# A helical minibinder against an acyl carrier protein

The starting design, an 80-residue minibinder, was modelled with two helices lying against an acyl carrier protein from Actinomycetes. Everything said here about binding comes from computed structures and outcomes, not from measurements.

Target sequence: MTTVNQTAPSPAADAPAEASVSAPADAQAVLAEISGMLRTMLDEYGLDDIEVTMETRFTEDLELESIDLVTLAGSLEARYGRQVNFAEFVADLELDEIIDLTVGQLVEYVVRCLRAARER

Starting binder: SNYLEEKLLKALRVLKDKGLDEELAYLIFKQYMKVLAGEVSEELKEEVEEIRDEVEDKEIREFLEELIDLIEEILEEQNN

Predicted complex (target, then binder):
Amino acid sequence: MTTVNQTAPSPAADAPAEASVSAPADAQAVLAEISGMLRTMLDEYGLDDIEVTMETRFTEDLELESIDLVTLAGSLEARYGRQVNFAEFVADLELDEIIDLTVGQLVEYVVRCLRAARER
Amino acid sequence: SNYLEEKLLKALRVLKDKGLDEELAYLIFKQYMKVLAGEVSEELKEEVEEIRDEVEDKEIREFLEELIDLIEEILEEQNN
């Protein structure tokens, strides 16, 4: 299986097309980018054979802890800038929702933020 | 800021290293995220104070005290 770091091919992005600020507002593309961030973190732990999907849970499936979510927040801000605010996303969740958070929930949040930024 | 985030990371590391309640680690993480999101209120301050009062570890208490101080500063600015 090809690793999730395949976002680079950006085939449609060419000329990536769009200026960097037009990051794709497409769930599949965002999943690929977030999966790449996660694999970078997991590679540091030696866990590079775990599949990441929309149903993957950060804690239960990837064994990430709250400290790792701080790292993820930084990666999201670096990639998406002010269009995405991980603190706002988490602040709206109950504690058990944070513990049970899935990659898909984050992907959907990021997509909403990117679409909102387009309409401005 | 970087300073307060570094203290958070130290506190979360302490919880991890001691095998302490992972739920507590997520709770502390959530309180910090609320502050970063600007969701600051007297209720949030009271919640963080309750956590601090039940935690014995010095590093974790120091982080929580710094967070309480930040919350108080924000609340004072809202009242001016």

Binder helix 1 laid E5, L9 and L12 along target S66, I67 and V70, while its K16 formed a salt bridge with target E65. Helix 2 made the longer contact, from Y26 beside target T59 and I99, through F29 and M33 against target V90, to A37 over target A87 and E88. Each candidate was built from the best design so far and compared with it.

## Helix 2 and the loop beyond it

The first candidate, A25L, had a strongly negative predicted effect. Alanine and leucine both only grazed target S66, so the contacts do not explain the result. The larger side chain may have been hard to accommodate beside the target or within the binder itself.

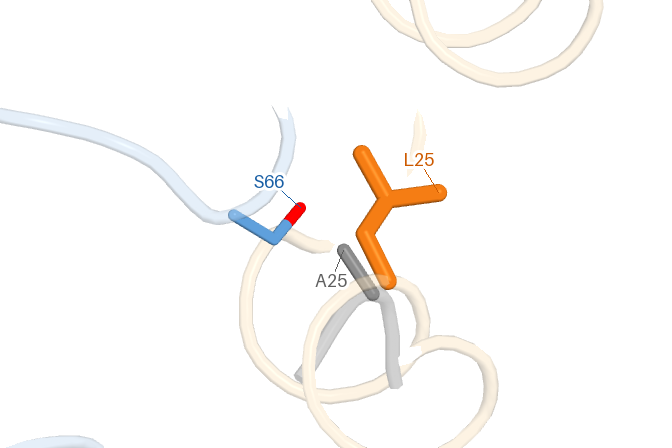
A25L near target S66, with the old side chain in gray, the new one in orange and target residues in blue. The close-ups each come from a single predicted structure, whose polar contacts are dashed; the description keeps to bonds found in a majority of the models.

With F29Y/M33R, predicted binding was much weaker. Binder F29 had rested against target S66, L69, V70 and V90, and M33 against target A87 and V90. The new complex could not be modelled with confidence. A hydroxyl and a positive charge plausibly suited this largely nonpolar surface poorly, though their effects cannot be separated.

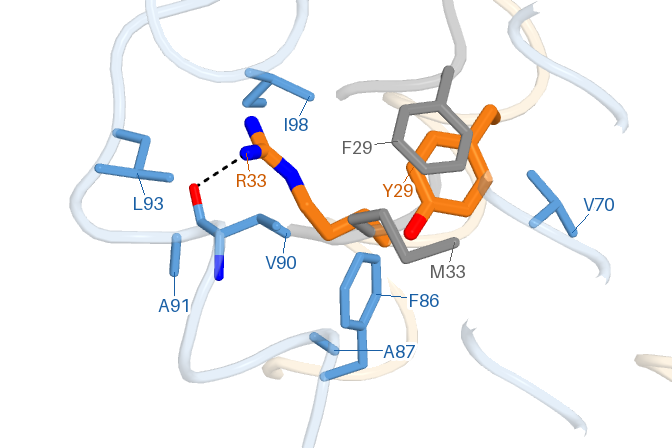
F29Y/M33R with target V70, F86, A87, V90 and neighboring residues.

E22Q/K34P also weakened predicted binding greatly. Glutamine removed a like-charge pairing with target E65 but only brushed that region, while proline kept the lysine's contact with target A91. Proline lacks the backbone NH that helical hydrogen bonding needs, making it the likelier cause, although it was never tried alone.

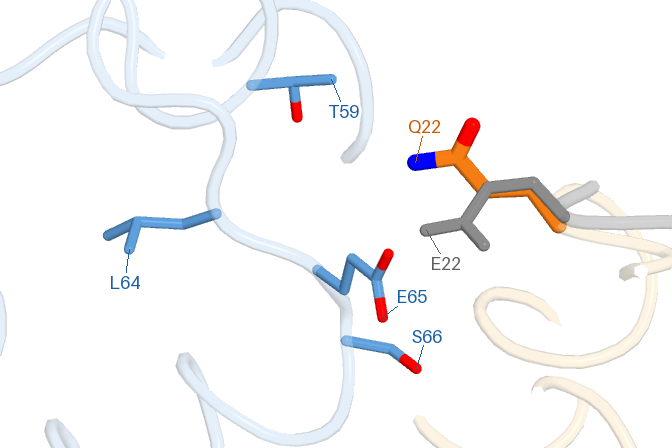
E22Q beside target T59, L64, E65 and S66.

The replacement E39A left predicted binding about the same. In the loop after helix 2, the glutamate had sat near the similarly charged target D92, whereas alanine made no lasting contact. Any repulsion there was probably too mild to matter, and the starting design remained the best so far.

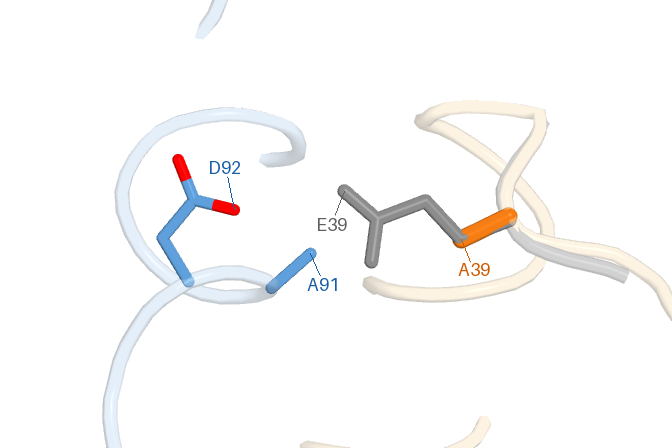
E39A near target A91 and D92.

## The face toward target V90 and L95

For K30A/M33I, the predicted effect was negative and large. Binder K30 had hydrogen-bonded to the backbone of target L93 and leaned against target I98. Alanine lost the bond and scarcely reached the surface. Isoleucine kept methionine's partners, target A87 and V90, but binder F29 lost contact with V90. Either replacement could have contributed.

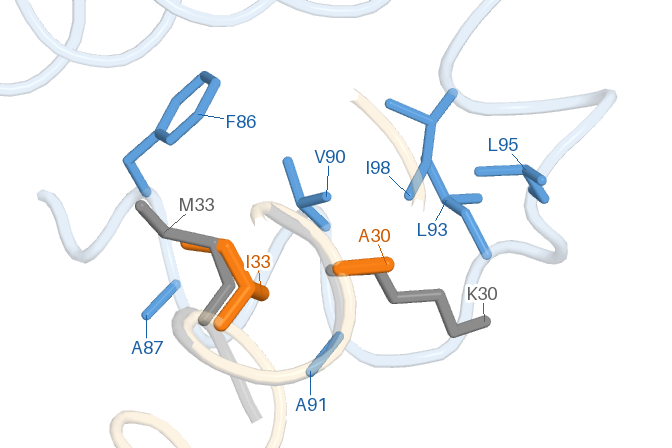
K30A/M33I with target A87, V90, L93, L95 and I98.

L27I/F29Y gave weaker predicted binding. Isoleucine still met target L95, and tyrosine retained all of phenylalanine's partners. Nearby, however, binder Y26 lost its hydrogen bond to the backbone of target L64 and its packing against target E65. Small changes in shape may have disturbed how the helix was seated.

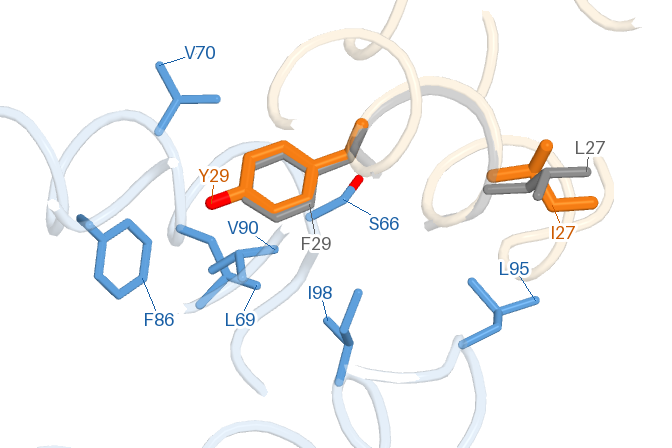
L27I/F29Y with target S66, L69, V70, V90 and L95.

Predicted binding fell sharply with F29Q/K34Q. Q29 gained a hydrogen bond to the backbone of target S66 but no longer reached target L69 or V90, while Q34 stayed against target A91. Elsewhere, binder K30 and M33 gained contacts, and Y26 and A37 lost some. The new hydrogen bonds may have been poor compensation for an aromatic ring covering nonpolar side chains.

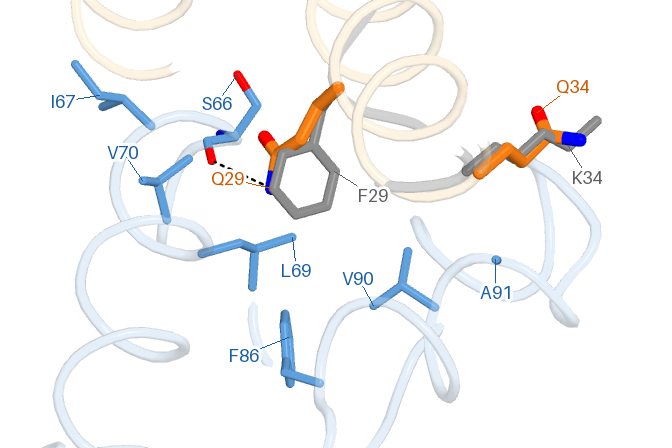
F29Q/K34Q with target S66, L69, V70, V90 and A91.

## The patch between target E65 and I99

K16R/Y26F had a positive predicted effect and became the best design so far. Arginine lay against target E65 without the lysine's salt bridge. Phenylalanine gave up tyrosine's hydrogen bonds to target T59 and the L64 backbone, kept its packing partners, and added packing against target T59 and L69. A buried hydroxyl must repay the cost of leaving water, so a nonpolar ring may have suited this site better, but the credit belongs to the pair.

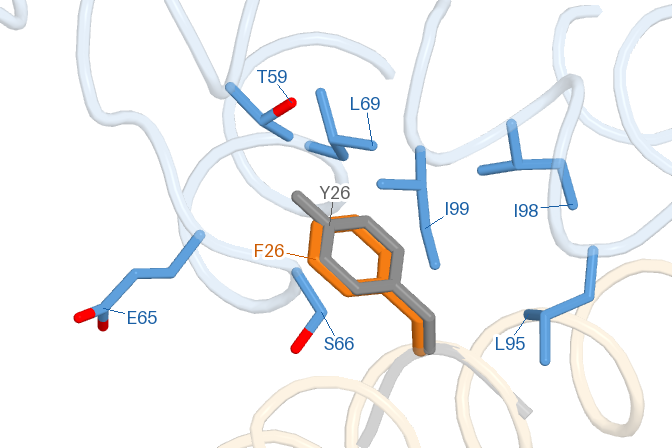
Y26F among target T59, E65, S66, L69, I98 and I99.

Following this with F26M made little difference to predicted binding. Methionine kept target S66, L69 and I98, let go of T59, E65 and I99, and reached L95, which binder L27 stopped touching. The site apparently accepted a flexible nonpolar chain as well as a ring. F26 was retained.

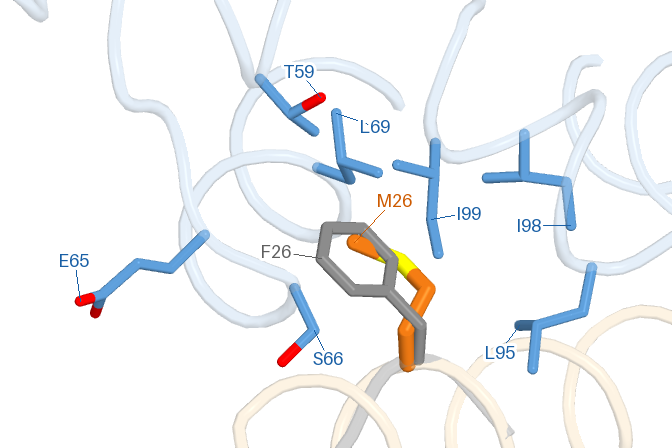
F26M among target T59, E65, S66, L69, L95, I98 and I99.

## The surface from target A87 to A91

The predicted effect of A37L was strongly negative. Leucine met the same target residues as alanine, A87 and E88, but farther along the helix binder F29 exchanged target S66 for F86. This suggests that leucine was too long for the space and nudged the helix.

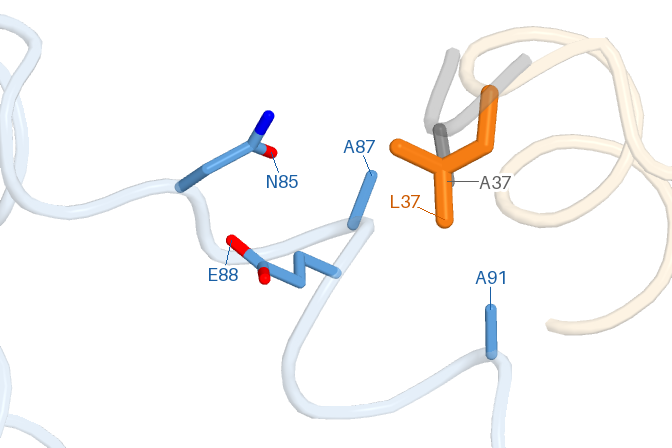
A37L beside target N85, A87, E88 and A91.

K34M made predicted binding stronger and was carried forward. Both side chains rested against target A91, and binder K30 now hydrogen-bonded to that residue's backbone as well. Methionine offers a reach similar to lysine's without the charge, which probably suited the alanine's methyl group and may have helped K30 settle.

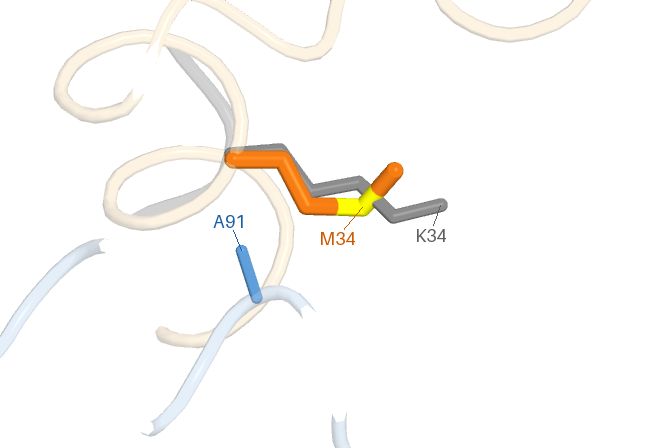
K34M against target A91.

M33V led to weaker predicted binding. Valine kept target A87 and V90 and added A91, yet binder F29 lost V90, just as it had in the candidate containing M33I. Valine and isoleucine both branch next to the backbone, so methionine's long, flexible chain may have fitted better alongside the F29 ring.

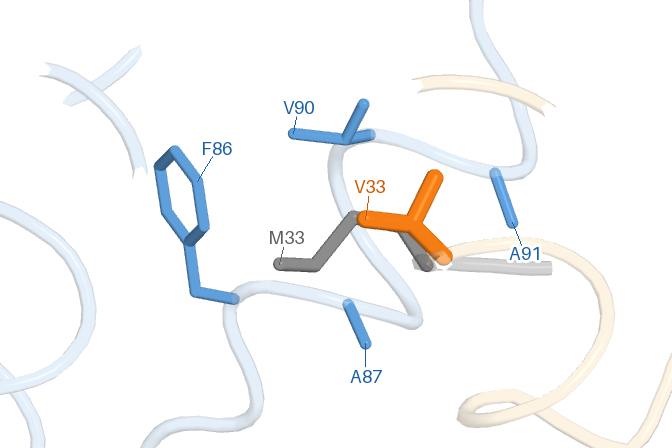
M33V with target F86, A87, V90 and A91.

## The ends and center of helix 2

With E23I/L36F, the predicted effect was strongly negative. Binder E23 had lain against target L95, and L36 against target A87. Isoleucine only skimmed target L95 and I99, and phenylalanine hardly met A87. Binder R16 gained a salt bridge with target E65, but the poorer fit at both replaced positions seems to have outweighed it.

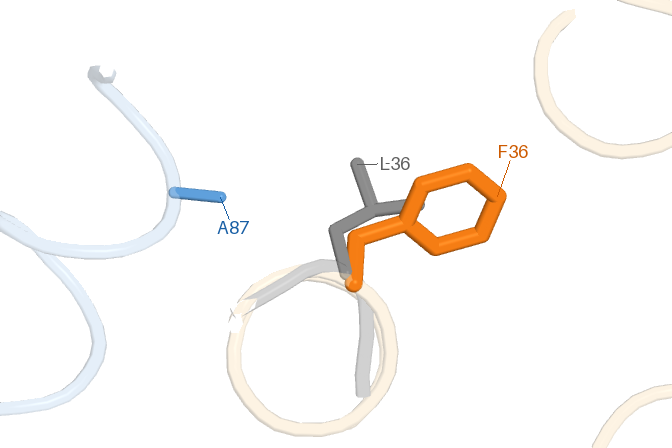
L36F beside target A87.

Predicted binding was essentially unchanged by E22P/E23K, which was not kept. Proline removed the like-charge pairing with target E65 and made no stable contact, while lysine touched target I99 in place of L95. Proline is more easily tolerated at the start of a helix than in its middle, and lysine, like glutamate, has a carbon stretch that can lie against a nonpolar neighbor.

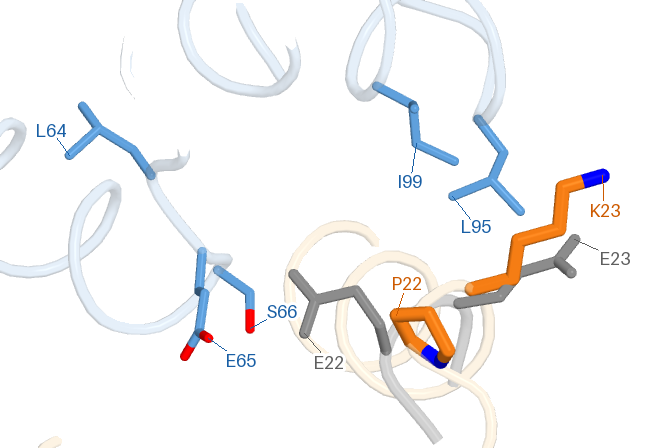
E22P/E23K with target L64, E65, S66, L95 and I99.

F29Y/K30R weakened predicted binding. Tyrosine preserved the ring's contacts with target L69, V70 and V90. Arginine kept target I98 and the hydrogen bond to the L93 backbone but lost the one to A91. That loss or the added hydroxyl could have been responsible. Every candidate containing F29Y fared worse, though each also carried another replacement.

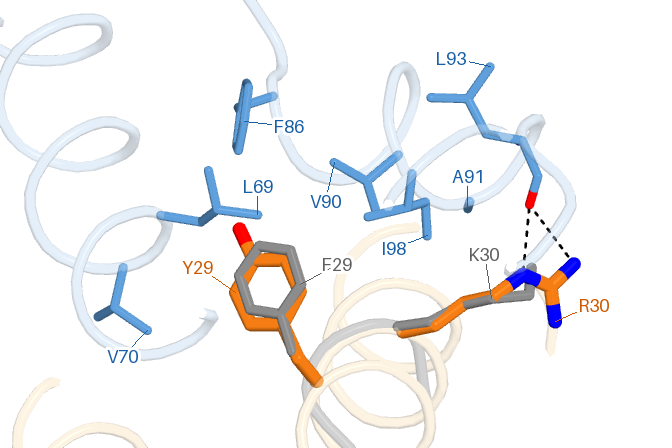
F29Y/K30R with target L69, V70, V90, A91, L93 and I98.

## Both helices and their neighbors across the interface

For L15I/A25G, predicted binding was stronger, making this the best design so far. Binder position 15 had no persistent target contact before or after, and glycine, like alanine, only grazed target S66. Around them, binder E22 gained hydrogen bonds to the side chain and backbone of S66, and L8 reached target V70, while F26 lost target I98. Removing a methyl group may have allowed a closer approach, which would fit the A25L result, but a contribution from L15I cannot be excluded.

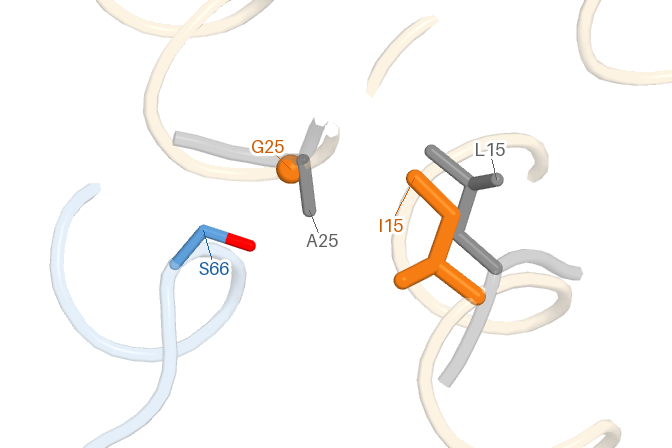
L15I/A25G with target S66.

A37V had a roughly neutral predicted effect and was not adopted. Valine kept alanine's contacts with target A87 and E88, although binder L8 slipped off target V70. Together with A37L, this suggests room for a compact side chain but not a longer one.

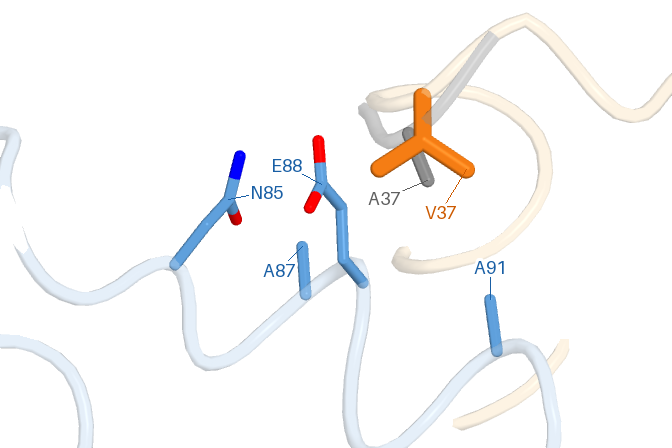
A37V beside target N85, A87, E88 and A91.

E23D/F29R made predicted binding far weaker. Binder E23 had touched target L95 and I99, and F29 had covered target L69, V70 and V90. Neither new residue held a contact. The binder shifted on the target, with its E5 and L8 losing V70 and its L9 losing I67. A charge facing the nonpolar center was a likely cause, and the shorter aspartate may have added to the loss.

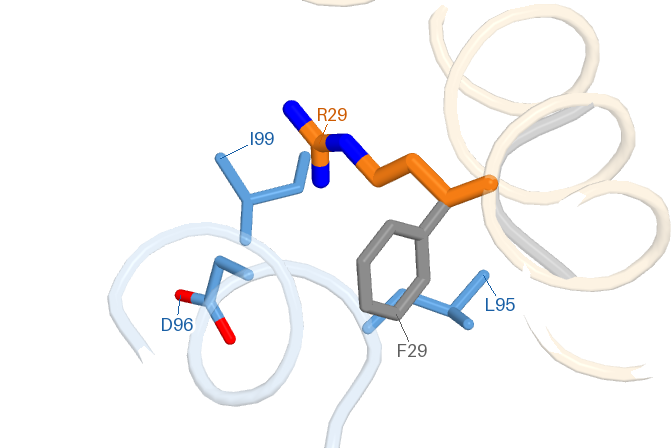
F29R with target L95, D96 and I99, with the old binder laid onto the new pose.

## What this target wants from a binder

The best design overall carried L15I/K16R/A25G/Y26F/K34M. Its predicted binding was much stronger than that of the starting design, and its interface was modelled with confidence.

Final binder: SNYLEEKLLKALRVIRDKGLDEELGFLIFKQYMMVLAGEVSEELKEEVEEIRDEVEDKEIREFLEELIDLIEEILEEQNN

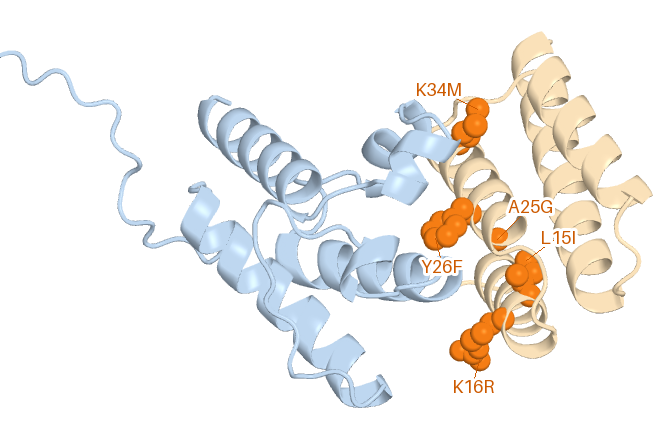
The whole final complex, with the target in pale blue, the binder in pale orange and side chains that differ from the start as orange spheres.

The predictions favored a nonpolar center on helix 2: phenylalanine or methionine at position 26 near target S66 and L69, phenylalanine at 29 over target L69, V70 and V90, and methionine at both 33 and 34 along target A87 to A91. Beside these, the favored designs kept binder K30, which hydrogen-bonded to the target backbone at A91 and L93, and leucines at 27 and 36. On helix 1, binder E5, L8, L9, L12 and R13 covered target S66, I67 and V70, with R16 against E65, though of these only position 16 was varied.

Small side chains were favored where space appeared tight: glycine or alanine at binder position 25, and alanine or valine at 37. Removing like-charge pairings at the rim brought no predicted gain. The predictions argued against leucine at 25 or 37 and valine at 33. Less directly, because the replacements came in pairs, they also disfavored polar or charged groups at 29, arginine or isoleucine at 33, loss of the lysine at 30, and proline in the body of helix 2.